This site on a methyltransferase from Gammaproteobacteria poses a problem of mixed chemistry. Helices and loops present charged side chains, mostly acidic, beside nonpolar groups and exposed strand backbone. A binder has to cover the nonpolar surface while giving the polar groups partners in place of water. The binder here is a 125-residue nanobody. All structures and binding outcomes are computed predictions, not experimental measurements.

Target sequence: MSEQAKYLGQNKIVLSKGDIIDKELFHLVSDIIERYIPNPNQAHFLDVGGGNGSYADKLIGRYPGCQVTIVDPDENALNENNPNSRKNLIQAHYQSFDCFFKYDLIHFNWVLNHFVAPTYSKTHDLQLKGLKDAYDMLAPEGIVVIFENLYEGTDHSNIPGKRIYQLTSSTLIKTLIAKLGSNNAGVGVCFNSELFWREQLIKAGFSSVFSAHCYDFGNLNPIKKWLLGIENQRVGMIVGVKSD

Starting nanobody sequence: QVQLQESGGGLVQAGGSLRLSCTTSGFTTNNYILSWFRQAPGEEREFVGEILVRRGNTRYADSVKGRFTISRDNAKNTFYLQMNSLKTEDTAVYYCARLNLSGTFSYWLEGYNPWGQGTQVTVSS

The predicted pose of the binder on its target:
Amino acid sequence: MSEQAKYLGQNKIVLSKGDIIDKELFHLVSDIIERYIPNPNQAHFLDVGGGNGSYADKLIGRYPGCQVTIVDPDENALNENNPNSRKNLIQAHYQSFDCFFKYDLIHFNWVLNHFVAPTYSKTHDLQLKGLKDAYDMLAPEGIVVIFENLYEGTDHSNIPGKRIYQLTSSTLIKTLIAKLGSNNAGVGVCFNSELFWREQLIKAGFSSVFSAHCYDFGNLNPIKKWLLGIENQRVGMIVGVKSD
Amino acid sequence: QVQLQESGGGLVQAGGSLRLSCTTSGFTTNNYILSWFRQAPGEEREFVGEILVRRGNTRYADSVKGRFTISRDNAKNTFYLQMNSLKTEDTAVYYCARLNLSGTFSYWLEGYNPWGQGTQVTVSS
């Protein structure tokens, strides 16, 4: 089951299908894997928030000797995995995930936008921490691959993502106060520009950072686009290379 | 400004060998992929092979794997395509091109810039 944005207008922005990594996006990431990882059939992949394992199954289908670890807090999603000796399923939040392995590649497929906190500044700290943790878990010369919905205003500004966070954060604060629980993960969203993600990867210690255009999207009416300051919205892939 | 120039093309008999050169100028970083493409008359441009310059990793199209080898000479700012066991179907204009990994790129052919002018390889039986 694809993850849904639960807030105003985001179902129309974020997800149009159940399988987010389609054939063309998988070819794109496969080119990156084969360029940077000399023997993908012996590689260890981490699929953050991998859920029911559909992306991991594509990796194993392409690289039959690889190993894929899926870390996901959602037990129901994990229980939907097809059994495979090449998959390791770990029920945990990524932020509290302990591992003994160094990974060749860590995938964040529409995951980092869900790393949210009660303030915008702390949200960005949490997103950066997630990338710093990925840097530490990567083998030498390993890479991180991010797929995200990118939102940009005039001059590629990060304004639209901030406004979306502010709207969803008001709902988040209200929900958190009403429910007072131990788990606030997955409530609210914070999207960012391409430049933001590239800058965070540099701050996290990655020596080389690049990105690729994927799909343009957007079916919001002109009034909503104007209010959010959106000039461009697209799917993008951002890559960070360790020790390059 | 960034430029590429191919050389070393010519006529060769089937089973023979030929080495193409791609001389680079104006490059300020090694964060790019240098790729070879070829185009026969009436055909679409076809990927041949490439090198990830910073790491030295190479990849090849299935049709040339085991016969073609990409190498570089950093002192001369030159990449080579060594073509062995040539076949008549290898006849084409060969191009080198750059994919810059320092920014945003497309995974389609339009992401490559610059391209060389091309060098003709003709393999006779």

Numbering is sequential along each chain and follows no antibody scheme. Each mutant is made from, and compared with, the best design so far.

The first mutation is F to H at position 105, in the nanobody's CDR3 loop. The phenylalanine rests against target F210, S211 and A212, and forms backbone-to-backbone hydrogen bonds with S211 and H213. Here the mutation sharply lowers predicted binding. The mutant cannot be placed reliably on the target. Histidine offers the same backbone, so its smaller, more polar ring is the likely cause.

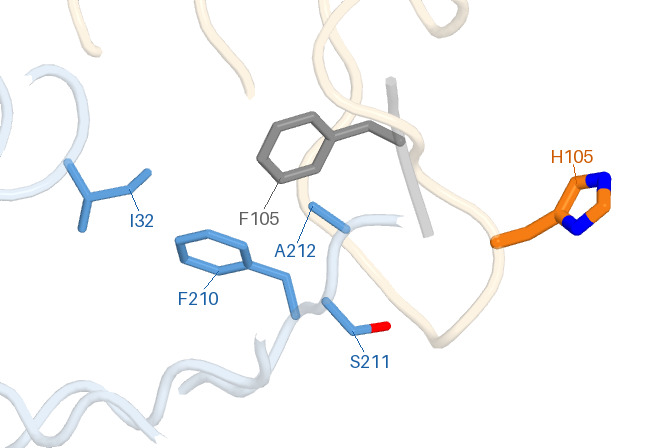
F to H at position 105, overlaid on the earlier pose, with the old side chain gray, the new one orange, and target I32, F210, S211 and A212 blue. These views use one predicted model apiece and draw its polar contacts as dashes; the description keeps to bonds found in a majority of the models.

Y to L at position 107 replaces a CDR3 tyrosine that touches target L28. The predicted change in binding is a large decrease. No dependable bound arrangement emerges, and leucine may be unable to fill the ring's place in this version of the loop.

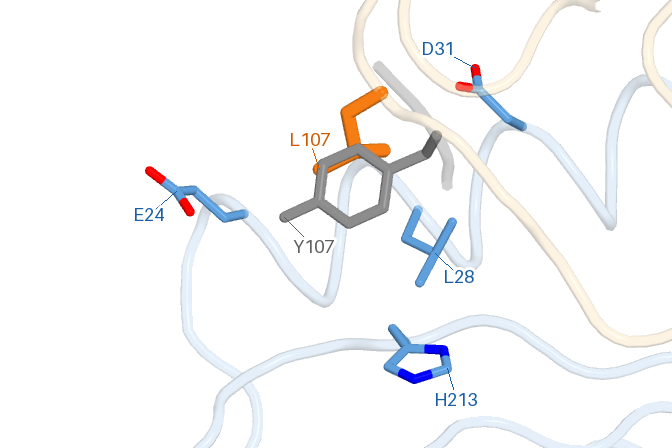
Y to L at position 107, overlaid on the earlier pose near target E24, L28, D31 and H213.

R to Y at position 55 alters CDR2. The arginine lies against target Y36 and E141, hydrogen-bonds to their backbones and forms a salt bridge with D244. Introduced into this binder, tyrosine is a major setback for predicted binding. The complex is uncertain, plausibly because a neutral ring replaces neither the charge nor the multiple hydrogen-bond donors of arginine.

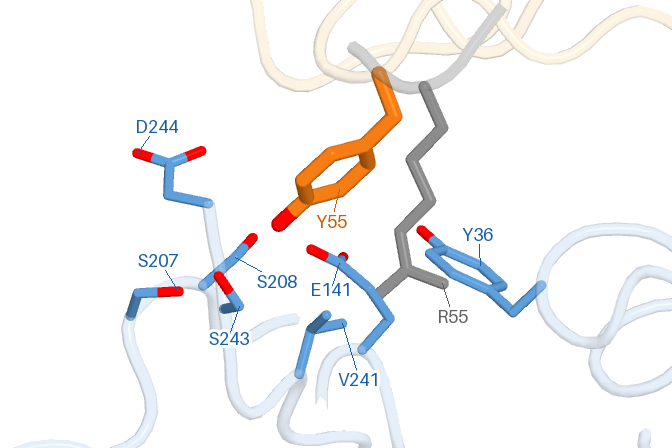
R to Y at position 55, with target residues including Y36, E141 and D244.

S to D at position 102 changes a CDR3 serine that only grazes target R198 and V209. This mutant's modelled binding is stronger than that of the best design so far, and the mutation is kept. The backbone of D102 hydrogen-bonds to target R198. Elsewhere, binder R55 gains a hydrogen bond to the backbone of target S243, and binder T104 meets target S211. Aspartate may steady the loop or suit the nearby positive charge, although no salt bridge appears here.

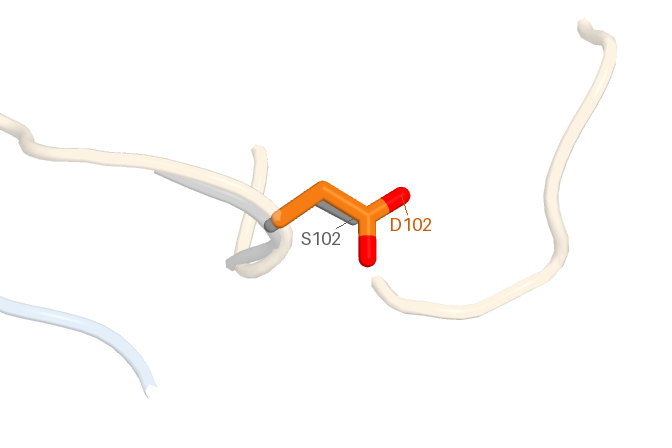
S to D at position 102, with no target residue close enough to be drawn.

R to H at position 55 replaces the arginine that now bonds to the backbones of target Y36, E141 and S243. In this mutant, predicted recognition of the target is far poorer. No clear binding mode is found; histidine is shorter and mostly neutral, and probably cannot span those acceptors.

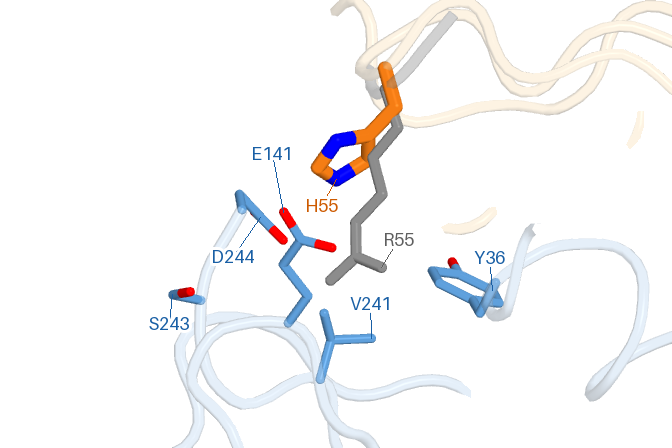
R to H at position 55, overlaid on the earlier pose near target Y36, E141, S243 and D244.

The next mutant combines R to K at position 55 with G to A at position 103. The arginine makes the same backbone contacts, while the CDR3 glycine hydrogen-bonds through its main chain to target R198 and the backbone of S211. Interaction with the target is expected to be strongly disfavoured, and its geometry is unresolved. Lysine may not reproduce arginine's spread of hydrogen bonds, or alanine's methyl group may crowd the paired backbones; the effects cannot be separated.

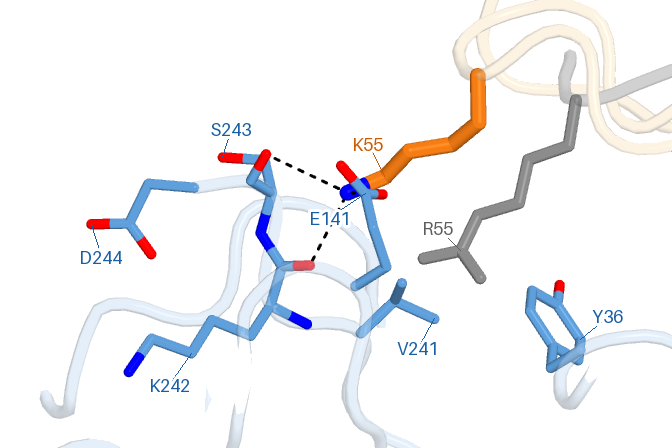
R to K at position 55, with target residues including Y36, E141, S243 and D244.

Y to L at position 107 is now paired with W to G at position 108. In CDR3, the tyrosine contacts target L28, and the tryptophan only brushes target E24 and C214. Here the pair greatly raises predicted binding, and both mutations are carried forward. Binder L107 sits against target L28 and C214, while G108 makes no lasting contact. Binder T104 also gains contact with target H213, and binder F105 with target L28. Removing the bulky tryptophan may let the loop settle closer. Leucine alone fared badly, but that mutant also lacked D102, so the gain cannot be assigned to one mutation.

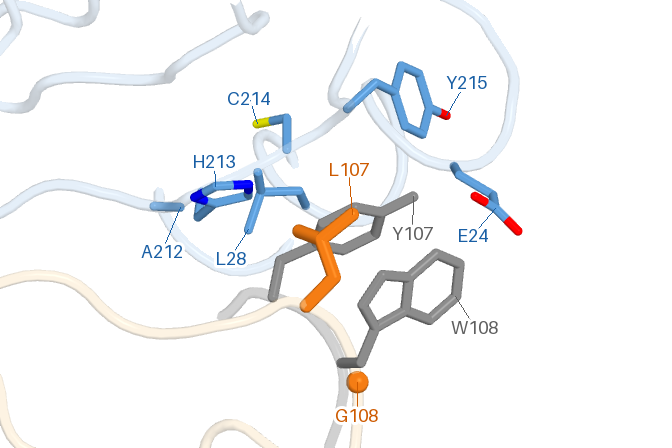
Y to L at position 107 and W to G at position 108, with target residues including E24, L28 and C214.

T to S at position 29 trims a CDR1 residue that has no persistent contact with the target. The computed change in binding is an increase, and serine is retained. It makes no steady contact either, although binder L107 now reaches target E24. The contacts at position 29 do not explain the gain.

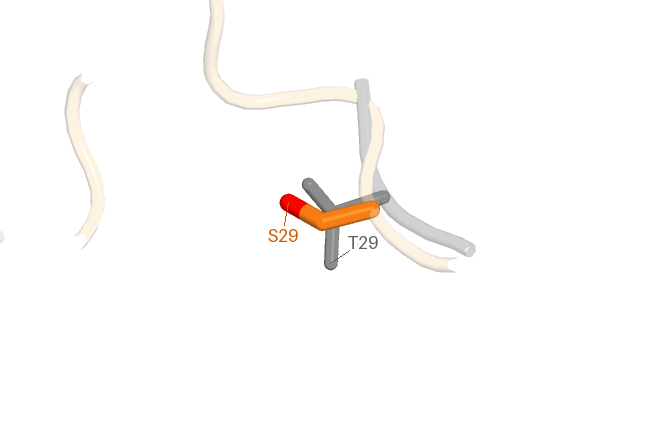
T to S at position 29, with no target residue near enough to be shown.

T to W at position 104 replaces a CDR3 threonine that hydrogen-bonds to target E194 and fits against E194, S211, A212 and H213. In this binder, tryptophan is a severe setback for modelled binding. It touches the same residues and target R234, but the hydrogen bond is gone. Binder R59, F105 and L107 also lose their packing against target D31, L28 and E24, respectively, suggesting that the large ring pries the interface open.

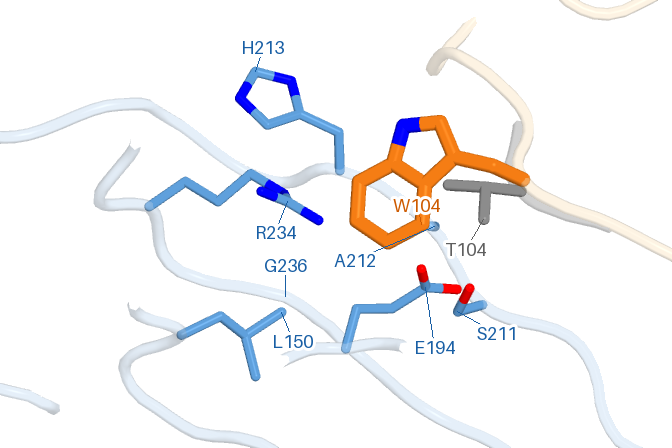
T to W at position 104, with target residues including E194, S211, H213 and R234.

R to Y at position 59 changes a CDR2 arginine that forms salt bridges with target D31 and E34, close to the like charge of target R35. Predicted binding is much weaker than that of the best design so far, with no trustworthy placement. The salt bridges probably outweigh any repulsion from R35.

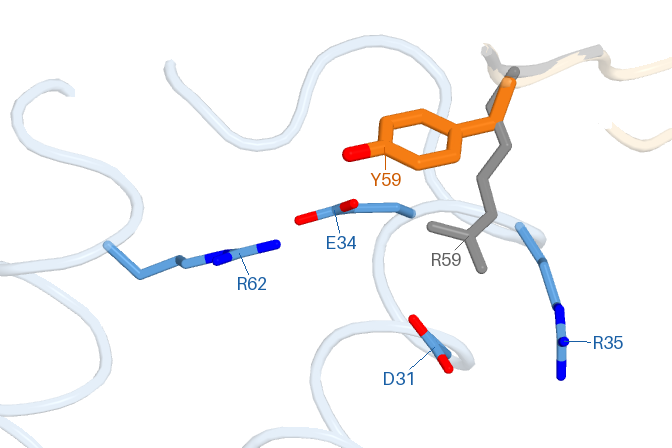
R to Y at position 59, overlaid on the earlier pose near target D31, E34, R35 and R62.

T to R at position 104 again replaces the threonine lodged between target E194 and the strand from S211 to H213. Computed recognition of the target is far poorer. Arginine forms a salt bridge with E194 but approaches the positive charge of target R234. Binder F105 loses its backbone bond to target H213 and its contact with L28, and binder R59 no longer packs against target D31. As with tryptophan, bulk seems to cost more than the new contact repays.

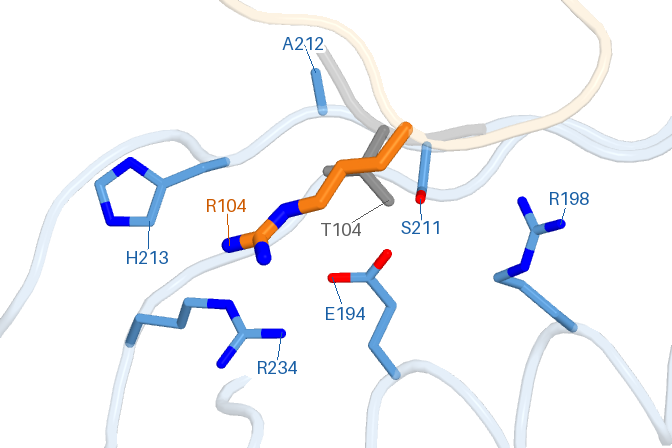
T to R at position 104, with target residues including E194, R198, H213 and R234.

R to H at position 55 is next combined with L to Y at position 101. The arginine engages target Y36, E141, S243 and D244, and the CDR3 leucine leans on target F210. Interaction is predicted to be heavily disfavoured, and no settled complex results. Histidine alone was already damaging in an earlier design, so the tyrosine's own effect is unknown.

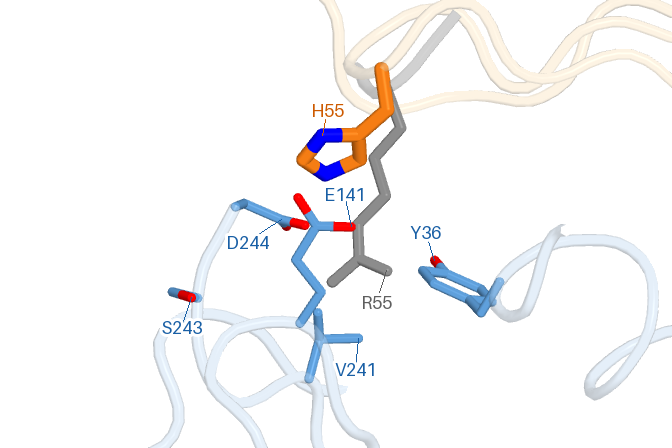
R to H at position 55, overlaid on the earlier pose near target Y36, E141, V241, S243 and D244.

R to F at position 55 exchanges the same arginine, with its bonds to target backbone and its salt bridge to target D244, for a nonpolar ring. Here the mutation steeply lowers expected binding. The nanobody's position is left uncertain; phenylalanine could offer packing, but that apparently cannot replace the polar interactions.

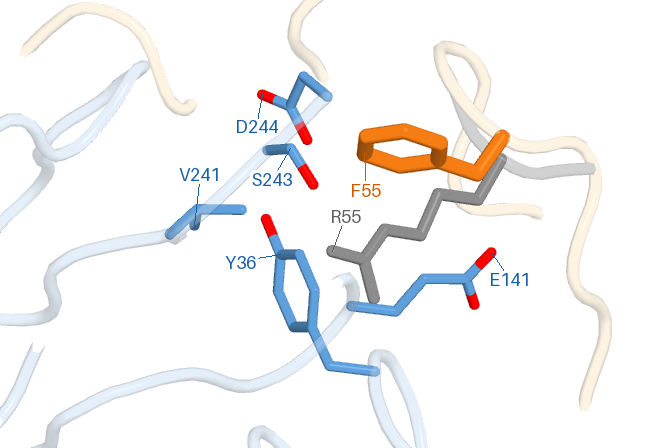
R to F at position 55, overlaid on the earlier pose near target Y36, E141, S243 and D244.

N to L at position 57 comes together with F to M at position 105. The CDR2 asparagine hydrogen-bonds to the backbone of target R35, and the phenylalanine covers target L28, F210, S211 and A212. The predicted change in binding is a decrease. Binder L57 trades the hydrogen bond for contact with target Y36 and P38. Binder M105 keeps the backbone pairing but packs only against F210 and A212. Binder T104 swaps packing for a hydrogen bond at target S211, and binder L107 leaves target E24. Either the lost bond at position 57 or the thinner packing could be responsible.

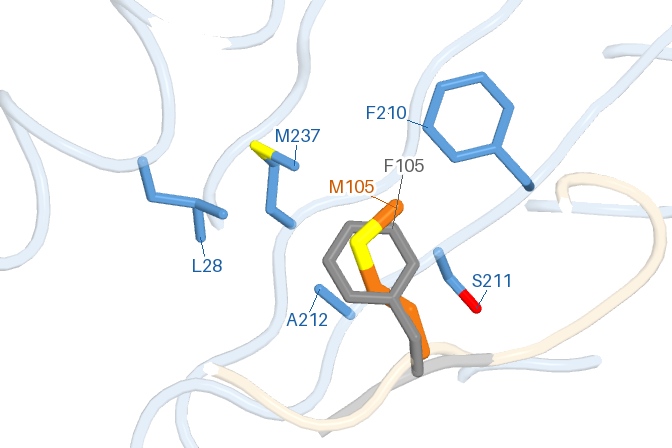
F to M at position 105, with target L28, F210, S211, A212 and M237.

L to Q at position 52 replaces a CDR2 leucine resting on target Y36. Introduced here, glutamine is a large setback for predicted binding. No reliable complex emerges, perhaps because a polar amide is costly to bury against the aromatic ring.

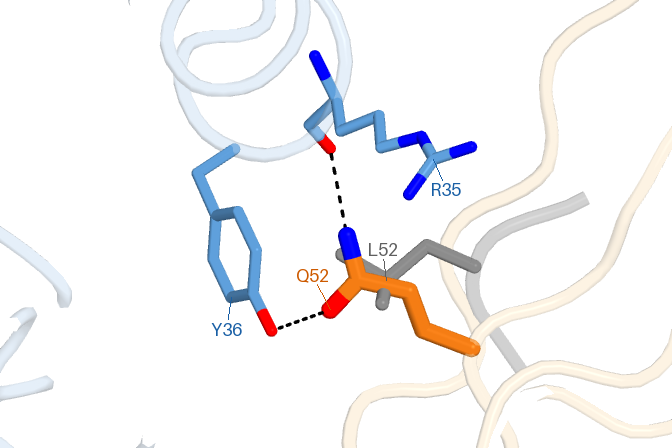
L to Q at position 52, with target R35 and Y36.

The best design overall carries T to S at position 29, S to D at position 102, Y to L at position 107 and W to G at position 108. Its predicted binding is far better than that of the starting nanobody, and its interface is modelled with confidence.

Final nanobody sequence: QVQLQESGGGLVQAGGSLRLSCTTSGFTSNNYILSWFRQAPGEEREFVGEILVRRGNTRYADSVKGRFTISRDNAKNTFYLQMNSLKTEDTAVYYCARLNLDGTFSLGLEGYNPWGQGTQVTVSS

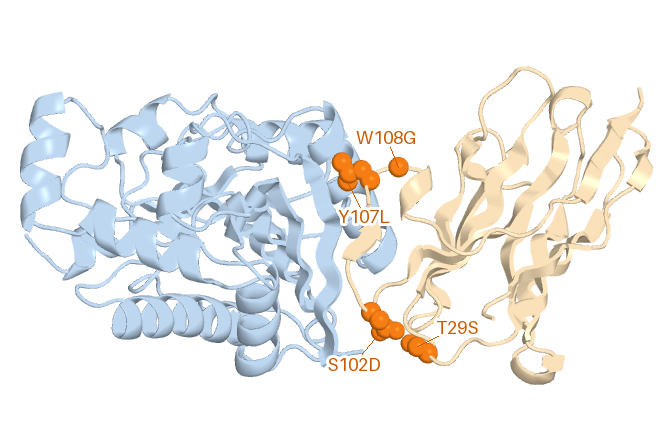
The whole final complex, with the target pale blue, the binder pale orange and side chains that differ from the start as orange spheres.

The predictions favour a binder whose CDR2 answers the target's charges. Binder R55 bonds to target backbone and joins R54 in pairing with target D244, binder R59 bridges target D31 and E34, and binder E50 pairs with target R35. Beside them, nonpolar L52 covers target Y36.

In CDR3, they favour a close fit along the target strand: backbone pairing through G103 and F105, a small hydrogen-bonding threonine at 104 and a nonpolar aromatic ring at 105. Aspartate at 102 is preferred to serine, and leucine at 107 does well alongside glycine at 108. In CDR1, serine at 29 helps without steadily touching the target.

The changes to avoid are rings in place of arginine at 55 or 59, bulky side chains at 104, and more polar replacements at 52 or 105.